# Single changes to a minibinder against a YdhG-like protein

The surface covered by this binder is mostly helical, with leucines, alanines and a tyrosine bordered by charged side chains and a largely polar loop. It belongs to a YdhG-like domain-containing protein from Methylovulum psychrotolerans, and the sequence used may be just one domain.

Target sequence: MPNSDASGSITTIIEDYAALLRQFDAFSKNATSQSEALGAICVGQPNPSYGEFSIKIAGHTLFFILTSFLDSDKKLMGAVECYQEKKYPHLEKIKLGRFTFNPKGDTSERELSQDIQLSIEEEADALYLILPFIKKSLA

Starting minibinder, 80 residues: MSSREDLLELIDAMERFIKTGDVSEVEELVARLSGDPGFKPFVSFAKTFFSKWIERVERRKKRRKNNGDDDERRRKRRRR

A model of the two together, with the target as the first chain:
């Protein structure tokens, strides 16, 4: 049947990864815009070629990076991973967490009270997606 | 008062607003901070964020209503 052809095509993987990059770019723009409104200083420009951006808020620097992986059904998925830079006692990056998303932009995260599946492309959802990481960085 | 602590309070209030739909805690925090000229961008942002989130929730309610109608129709057919 056509399942292996659809899932195994290198053209499909290239197109899915390009979609992940575009969606991450949209997320980075929304996330930095929302963070600046909170008084964050966005010290890193989004770099779509490398799938990364950073924000600095209340003296803490957070790094967000895009990675990709195949799920159990061999579908290409994205992950946004968040790291906090710690300068003392040693310079290191501490992983605060991550969420995943598919090439359609649907994330692993849900807002529970209204049962909303969060989208990586939605402007309001971008702030909701980063708030737990900001909260962890300030704790 | 550090801006870190004020920001954490605002983030917690925004999370509770998202969970409950009740903006009163965020409004009280914004009112408390609005006496400080340095907090005017926070006040403006909070109002903008509430508007955007309300619109997001309304889009979800419309989609959920459509799904619920289908579900009710299926339940009626099963129970009759």
């Amino acid at each position: 049947m056509p399942n292996s052809d659809a899932s195994g095509s290198i053209t499909t993987i290239i197109e899915d990864y390009a979609a992940l990059l575009r969606q991450f770019d949209a997320f980075s723009k929304n996330a930095t815009s929302q963070s600046e409104a909170l008084g964050a200083i966005c010290v890193g420009q989004p770099n779509p070629s490398y799938g990364e951006f950073s924000i600095k808020i209340a003296g803490h620097t957070l790094f967000f990076i895009l990675t990709s992986f195949l799920d159990s059904d061999k579908k290409l998925m994205g992950a946004v991973e968040c790291y906090q830079e710690k300068k003392y006692p040693h310079l290191e990056k501490i992983k605060l967490g991550r969420f995943t998303f598919n090439p359609k932009g649907d994330t692993s995260e849900r807002e529970l009270s209204q049962d909303i599946q969060l989208s990586i492309e939605e402007e309001a959802d971008a702030l909701y997606l980063i708030l737990p990481f900001i909260k962890k960085s300030l704790a | 008062m550090s801006s870190r602590e004020d920001l954490l309070e605002l983030i917690d209030a925004m999370e509770r607003f998202i969970k409950t739909g009740d903006v009163s805690e965020v409004e009280e925090l914004v009112a408390r901070l609005s006496g400080d000229p340095g907090f005017k961008p926070f006040v403006s942002f909070a109002k903008t964020f509430f508007s955007k989130w309300i619109e997001r929730v309304e889009r979800r309610k419309k989609r959920r209503k459509n799904n619920g109608d289908d579900d009710e129709r299926r339940r009626k057919r099963r129970r009759r």

Nothing here was measured experimentally; the structures and binding effects are all computational predictions. Each design was made from the current lead and compared with it, beginning with the starting sequence.

## Design 1: Arg4Val

Binder Arg4, in helix 1, had no assignable contacts because the starting design could not be placed reliably on the target. With Arg4Val, the binder was predicted to grip about the same. Its placement stayed uncertain, and the change was dropped.

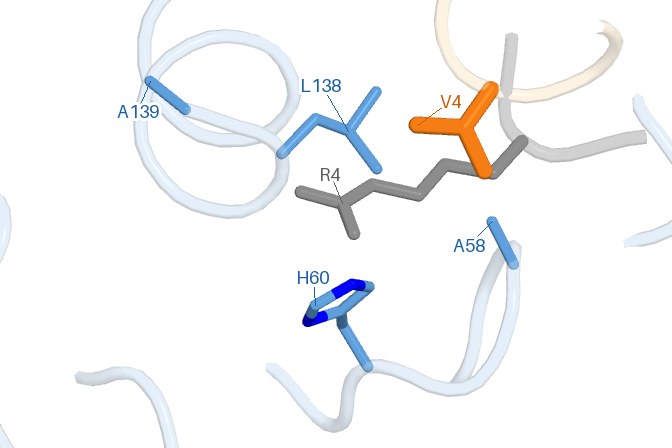
Arg4Val near target His60 and Leu138, with the old side chain gray, the new one orange and target residues blue. The close-ups each come from a single predicted structure, whose polar contacts are dashed; the description keeps to bonds found in a majority of the models.

## Design 2: Phe42Val

Binder Phe42, an aromatic residue in helix 3, likewise had no known partner. For the Phe42Val variant, the computed strength of binding persisted. No dependable binding mode emerged with the smaller side chain, so Phe42 stayed.

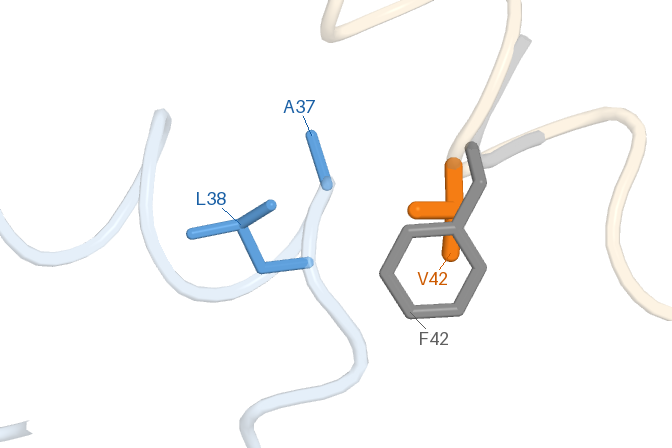
Phe42Val with target Ala37 and Leu38.

## Design 3: Phe49Met

Further along binder helix 3, Phe49, its contacts also undefined, became a flexible methionine. The target was expected to find this an essentially unchanged partner. The complex remained too uncertain to interpret, and the phenylalanine was retained.

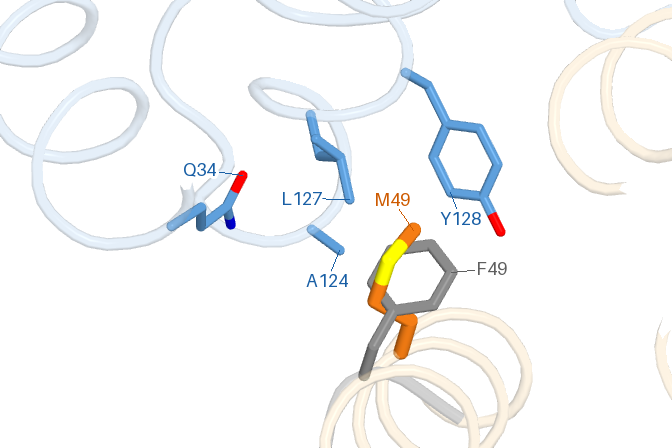
Phe49Met with target Gln34, Ala124, Leu127 and Tyr128.

## Design 4: Arg4Ala

This change cut binder Arg4, still without an established partner, back to a methyl group. With Arg4Ala, the modelled grip was much as before. Removing the charge and bulk did not settle the binder's position, and the current lead stood.

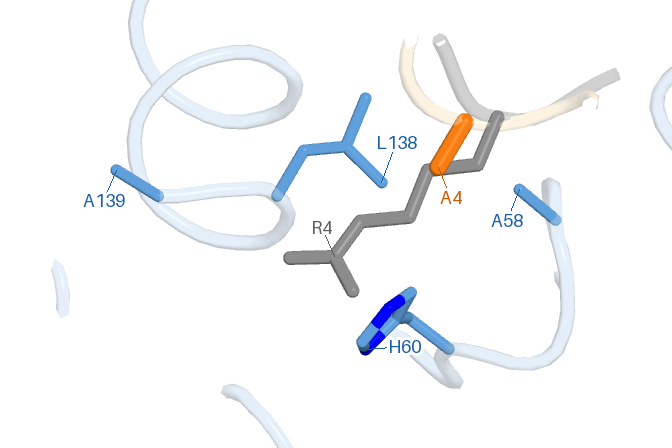
Arg4Ala near target Ala58, His60 and Leu138.

## Design 5: Arg56Asn

Binder Arg56 in helix 3, whose contacts were unresolved, became a shorter, neutral asparagine. For this variant, predicted binding held roughly level. There was still no trustworthy complex to inspect, and Arg56 was kept.

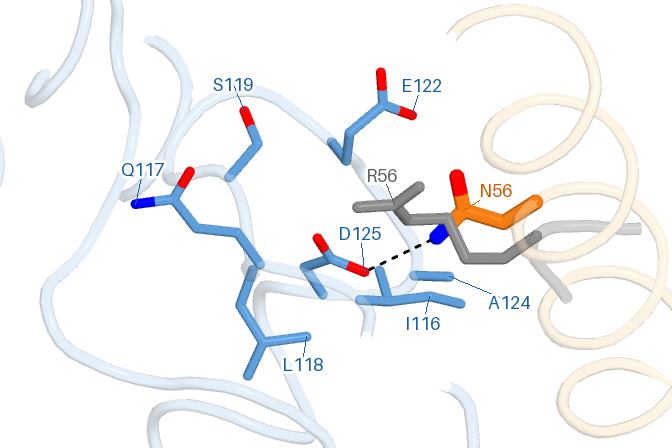
Arg56Asn with target residues including Ile116, Glu122 and Asp125.

## Design 6: Arg59Tyr

One turn further along, binder Arg59 had no defined contacts either. With Arg59Tyr engineered in, the target was predicted to find the binder neither tighter nor looser. The added ring left the placement ambiguous and was not adopted.

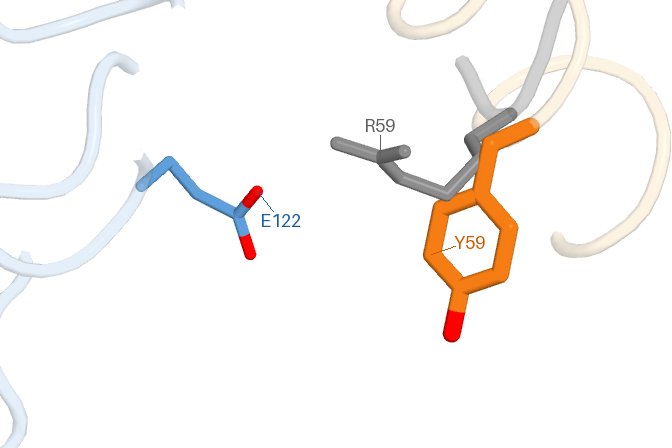
Arg59Tyr with target Glu122.

## Design 7: Phe49Val

Binder Phe49, still without known contacts, traded its ring for a small branched side chain. With Phe49Val, the binder gripped about as well in the calculations. Where it sat on the target remained unclear, and the change was discarded.

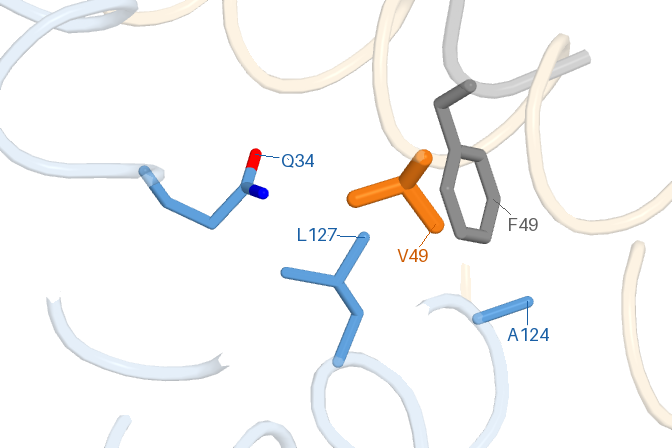
Phe49Val with target Gln34, Ala124 and Leu127.

## Design 8: Arg4Met

Methionine offered length without charge in place of binder Arg4, whose partners remained unknown. For the Arg4Met variant, the expected strength of binding stayed about level. Like valine and alanine here, methionine gave no reliable placement and was set aside.

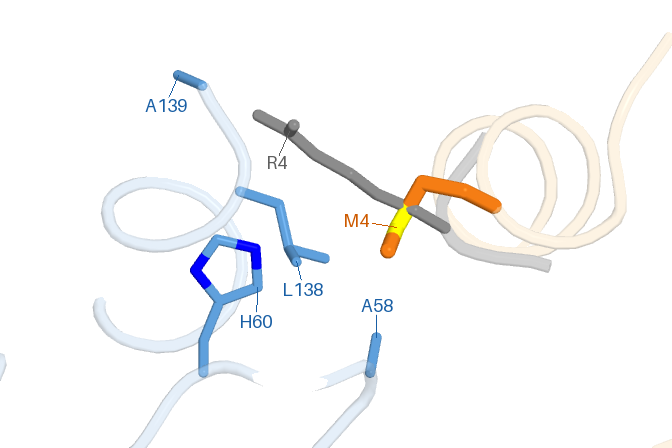
Arg4Met near target His60, Leu138 and Ala139.

## Design 9: Val57Leu

Binder Val57 in helix 3, also lacking assignable contacts, became leucine. The target was predicted to find this much the same partner. Leucine generally suits helices better than valine, but the binding mode remained unresolved and the starting sequence was still the current lead.

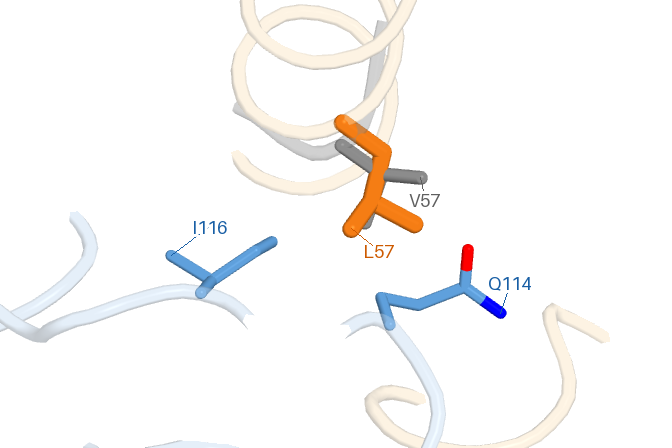
Val57Leu with target Gln114 and Ile116.

## Design 10: Ile18Met

Binder Ile18 in helix 1 had no identifiable partner. With Ile18Met, the binder was predicted to grip the target better.

It now adopted a credible position, with Met18 resting against target Tyr128. Methionine is longer and more flexible than isoleucine, and its sulfur interacts well with aromatic rings, so it may have engaged the tyrosine more easily. This design became the current lead.

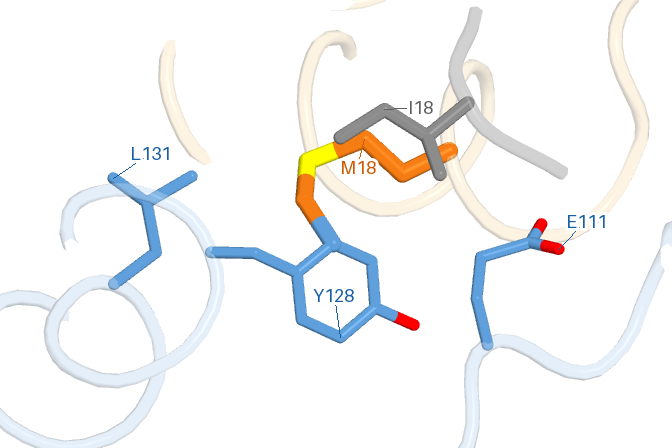
Ile18Met with target Glu111, Tyr128 and Leu131.

## Design 11: Gly21Glu

Binder Gly21, in the loop after helix 1, made no consistent contact with the target. For the Gly21Glu variant, the computed strength of binding grew.

Glu21 only grazed target Gln114, which hardly explains the gain. Replacing a flexible glycine may have steadied the loop. The change was carried forward alongside Met18.

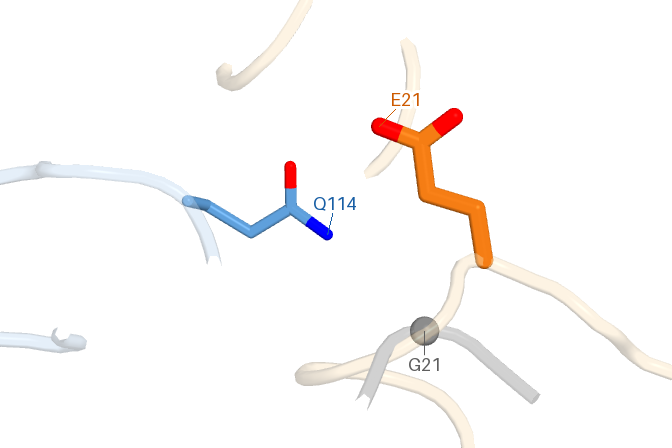
Gly21Glu with target Gln114.

## Design 12: Trp53Phe

Binder Trp53 in helix 3 lay against target Ile116 and Ala124. With Trp53Phe engineered in, the target was expected to find the binder a far looser partner.

The binder could no longer be placed reliably. Phenylalanine is also aromatic, but its smaller ring probably could not cover the surface that the indole filled. Trp53 was retained.

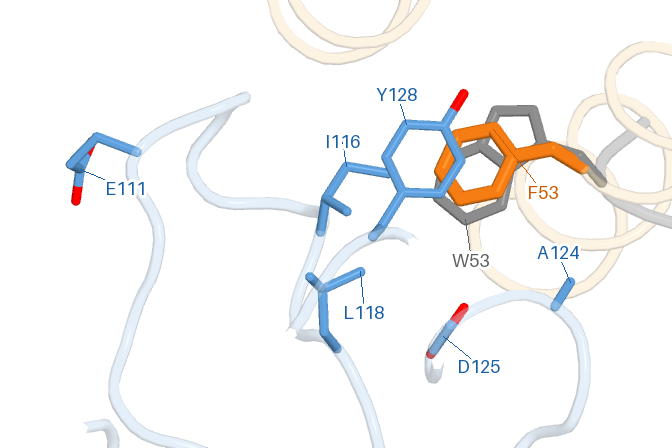
Trp53Phe with target residues including Ile116, Ala124 and Tyr128.

## Design 13: Glu15Met

Binder Glu15 in helix 1 formed a salt bridge with target Lys135. With Glu15Met, the modelled grip improved.

Met15 settled against target Leu131, while the salt bridge disappeared and binder Ile11 lost touch with target Lys135. An exposed ion pair often contributes little because water competes for both charges, so covering the leucine was plausibly worth more. Met15 joined Met18 and Glu21 in the current lead.

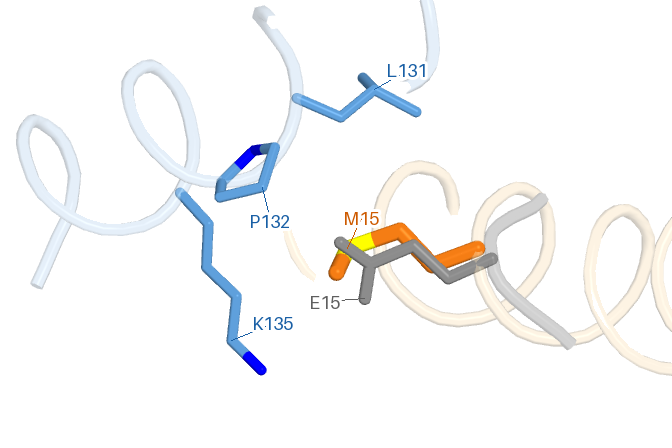
Glu15Met with target Leu131, Pro132 and Lys135.

## Design 14: Lys19Asp

Binder Lys19, near the end of helix 1, made a salt bridge with target Glu111 and a backbone hydrogen bond to target Gln114. For the Lys19Asp variant, predicted binding strengthened.

Asp19 nestled against target Leu112 and Tyr128 and hydrogen-bonded to the tyrosine. Its backbone also formed hydrogen bonds with target Ser113, including a link between the two main chains. Elsewhere, binder Ile11 regained target Lys135, and binder Met15 reached target Pro132 and Lys135. In exchange, binder Leu8, Phe42 and Lys52 lost their packing against target Leu38 in the case of Phe42, Lys135 for Leu8, and Glu123 for Lys52.

The shorter side chain may have let the helix end approach the target loop closely enough for these hydrogen bonds to outweigh the lost salt bridge. The change was kept.

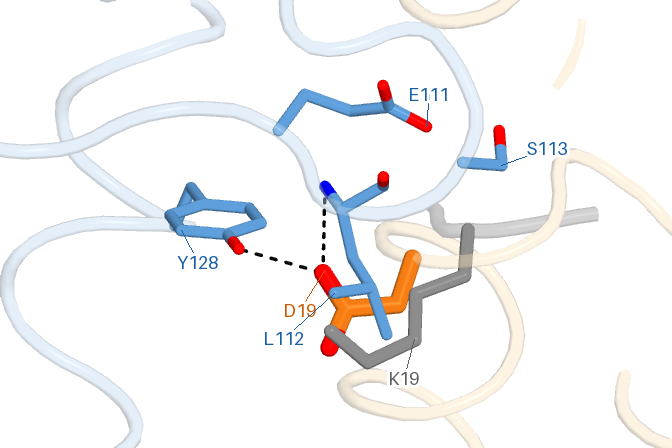
Lys19Asp with target Glu111, Leu112, Ser113 and Tyr128.

## Design 15: Glu72Arg

Binder Glu72, in the highly charged far end of helix 3, had no lasting contact with the target. With Glu72Arg built in, the target was predicted to find the binder an essentially unchanged partner. The arginine found no partner either, presumably lying too far away for the charge reversal to matter, and Glu72 stayed.

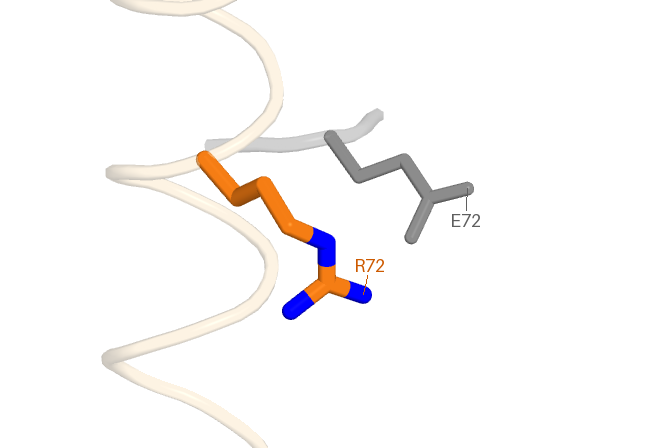
Glu72Arg, with the old binder laid onto the new pose and no target residue close enough to draw.

## Design 16: Lys76Arg

Binder Lys76, a turn further on, also made no regular contact. With Lys76Arg, the computed grip was about the same. Arginine kept the positive charge and likewise did not engage the target, which probably explains the result. The current lead stood.

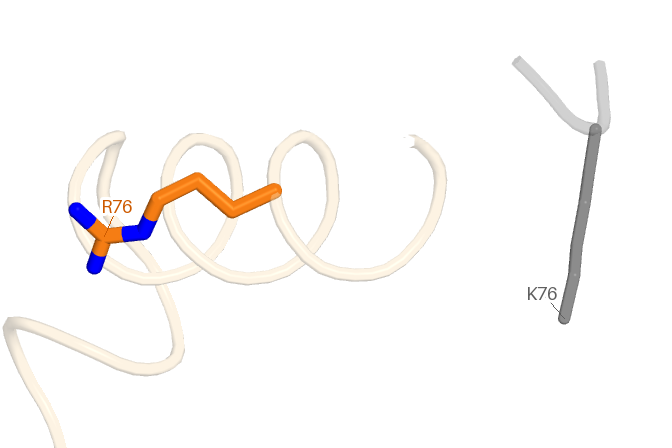
Lys76Arg, with the old binder superimposed on the new pose and no target residue within drawing range.

## Design 17: Phe49Ile

In the current lead, binder Phe49 pressed against target Ala124 and Leu127. For the Phe49Ile variant, the predicted strength of binding shrank sharply.

Ile49 kept only Leu127, and the binder shifted. Binder Leu7 left target Ile57, binder Ile11 left target Leu131, and the main-chain link between binder Asp19 and target Ser113 broke. New contacts did not compensate: binder Met18 met target Leu131, binder Phe45 met target Leu38, and binder Arg56 formed a salt bridge with target Glu111. The shorter, branched isoleucine apparently could not span the patch as the flat ring did. Methionine and valine had made little difference here, but they were tried in a binder with no settled position to lose. Phe49 was kept.

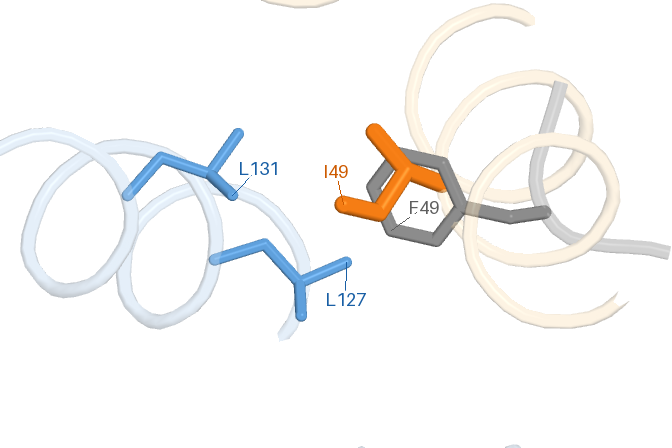
Phe49Ile with target Leu127 and Leu131, the old binder laid onto the new pose.

## The resulting binder

The best overall was design 14, carrying Glu15Met + Ile18Met + Lys19Asp + Gly21Glu. It was predicted to bind far better than the starting sequence, with a well-defined interface.

Final sequence: MSSREDLLELIDAMMRFMDTEDVSEVEELVARLSGDPGFKPFVSFAKTFFSKWIERVERRKKRRKNNGDDDERRRKRRRR

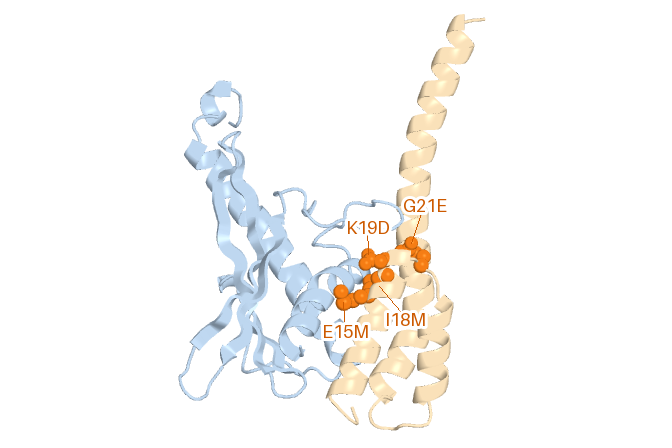
The whole final complex, with the target pale blue, the binder pale orange and the changed side chains as orange spheres.

## What this target wants from a binder

The predictions favor a hydrophobic face over the target helix bearing Ala124, Leu127, Tyr128 and Leu131. On binder helix 1, that meant long, flexible side chains: Met15 on target Leu131, Pro132 and Lys135, and Met18 on target Leu127 and Tyr128. On helix 3, it meant large aromatics: Phe49 across target Ala124 and Leu127, and Trp53 against target Glu111, Ala124, Asp125 and Tyr128.

At the polar edge, they favor a short hydrogen-bond acceptor at binder position 19, where aspartate engaged target Tyr128 and its backbone met Ser113. They also prefer glutamate to glycine at position 21, which in the final model hydrogen-bonded to target Ser113 despite the nearby like charge of Glu111.

Around this core, binder Leu7, Leu8, Leu10, Ile11 and Phe45 extended the packing. Salt bridges joined binder Asp12 to target Lys135, Lys52 to target Glu123, and Arg56 to target Glu122 and Asp125, although none of these positions was varied once the binder had a settled placement.

The predictions argue most strongly against shrinking the rings at binder positions 49 and 53 in the established interface, and they showed no benefit from the arginine swaps at distant positions 72 and 76.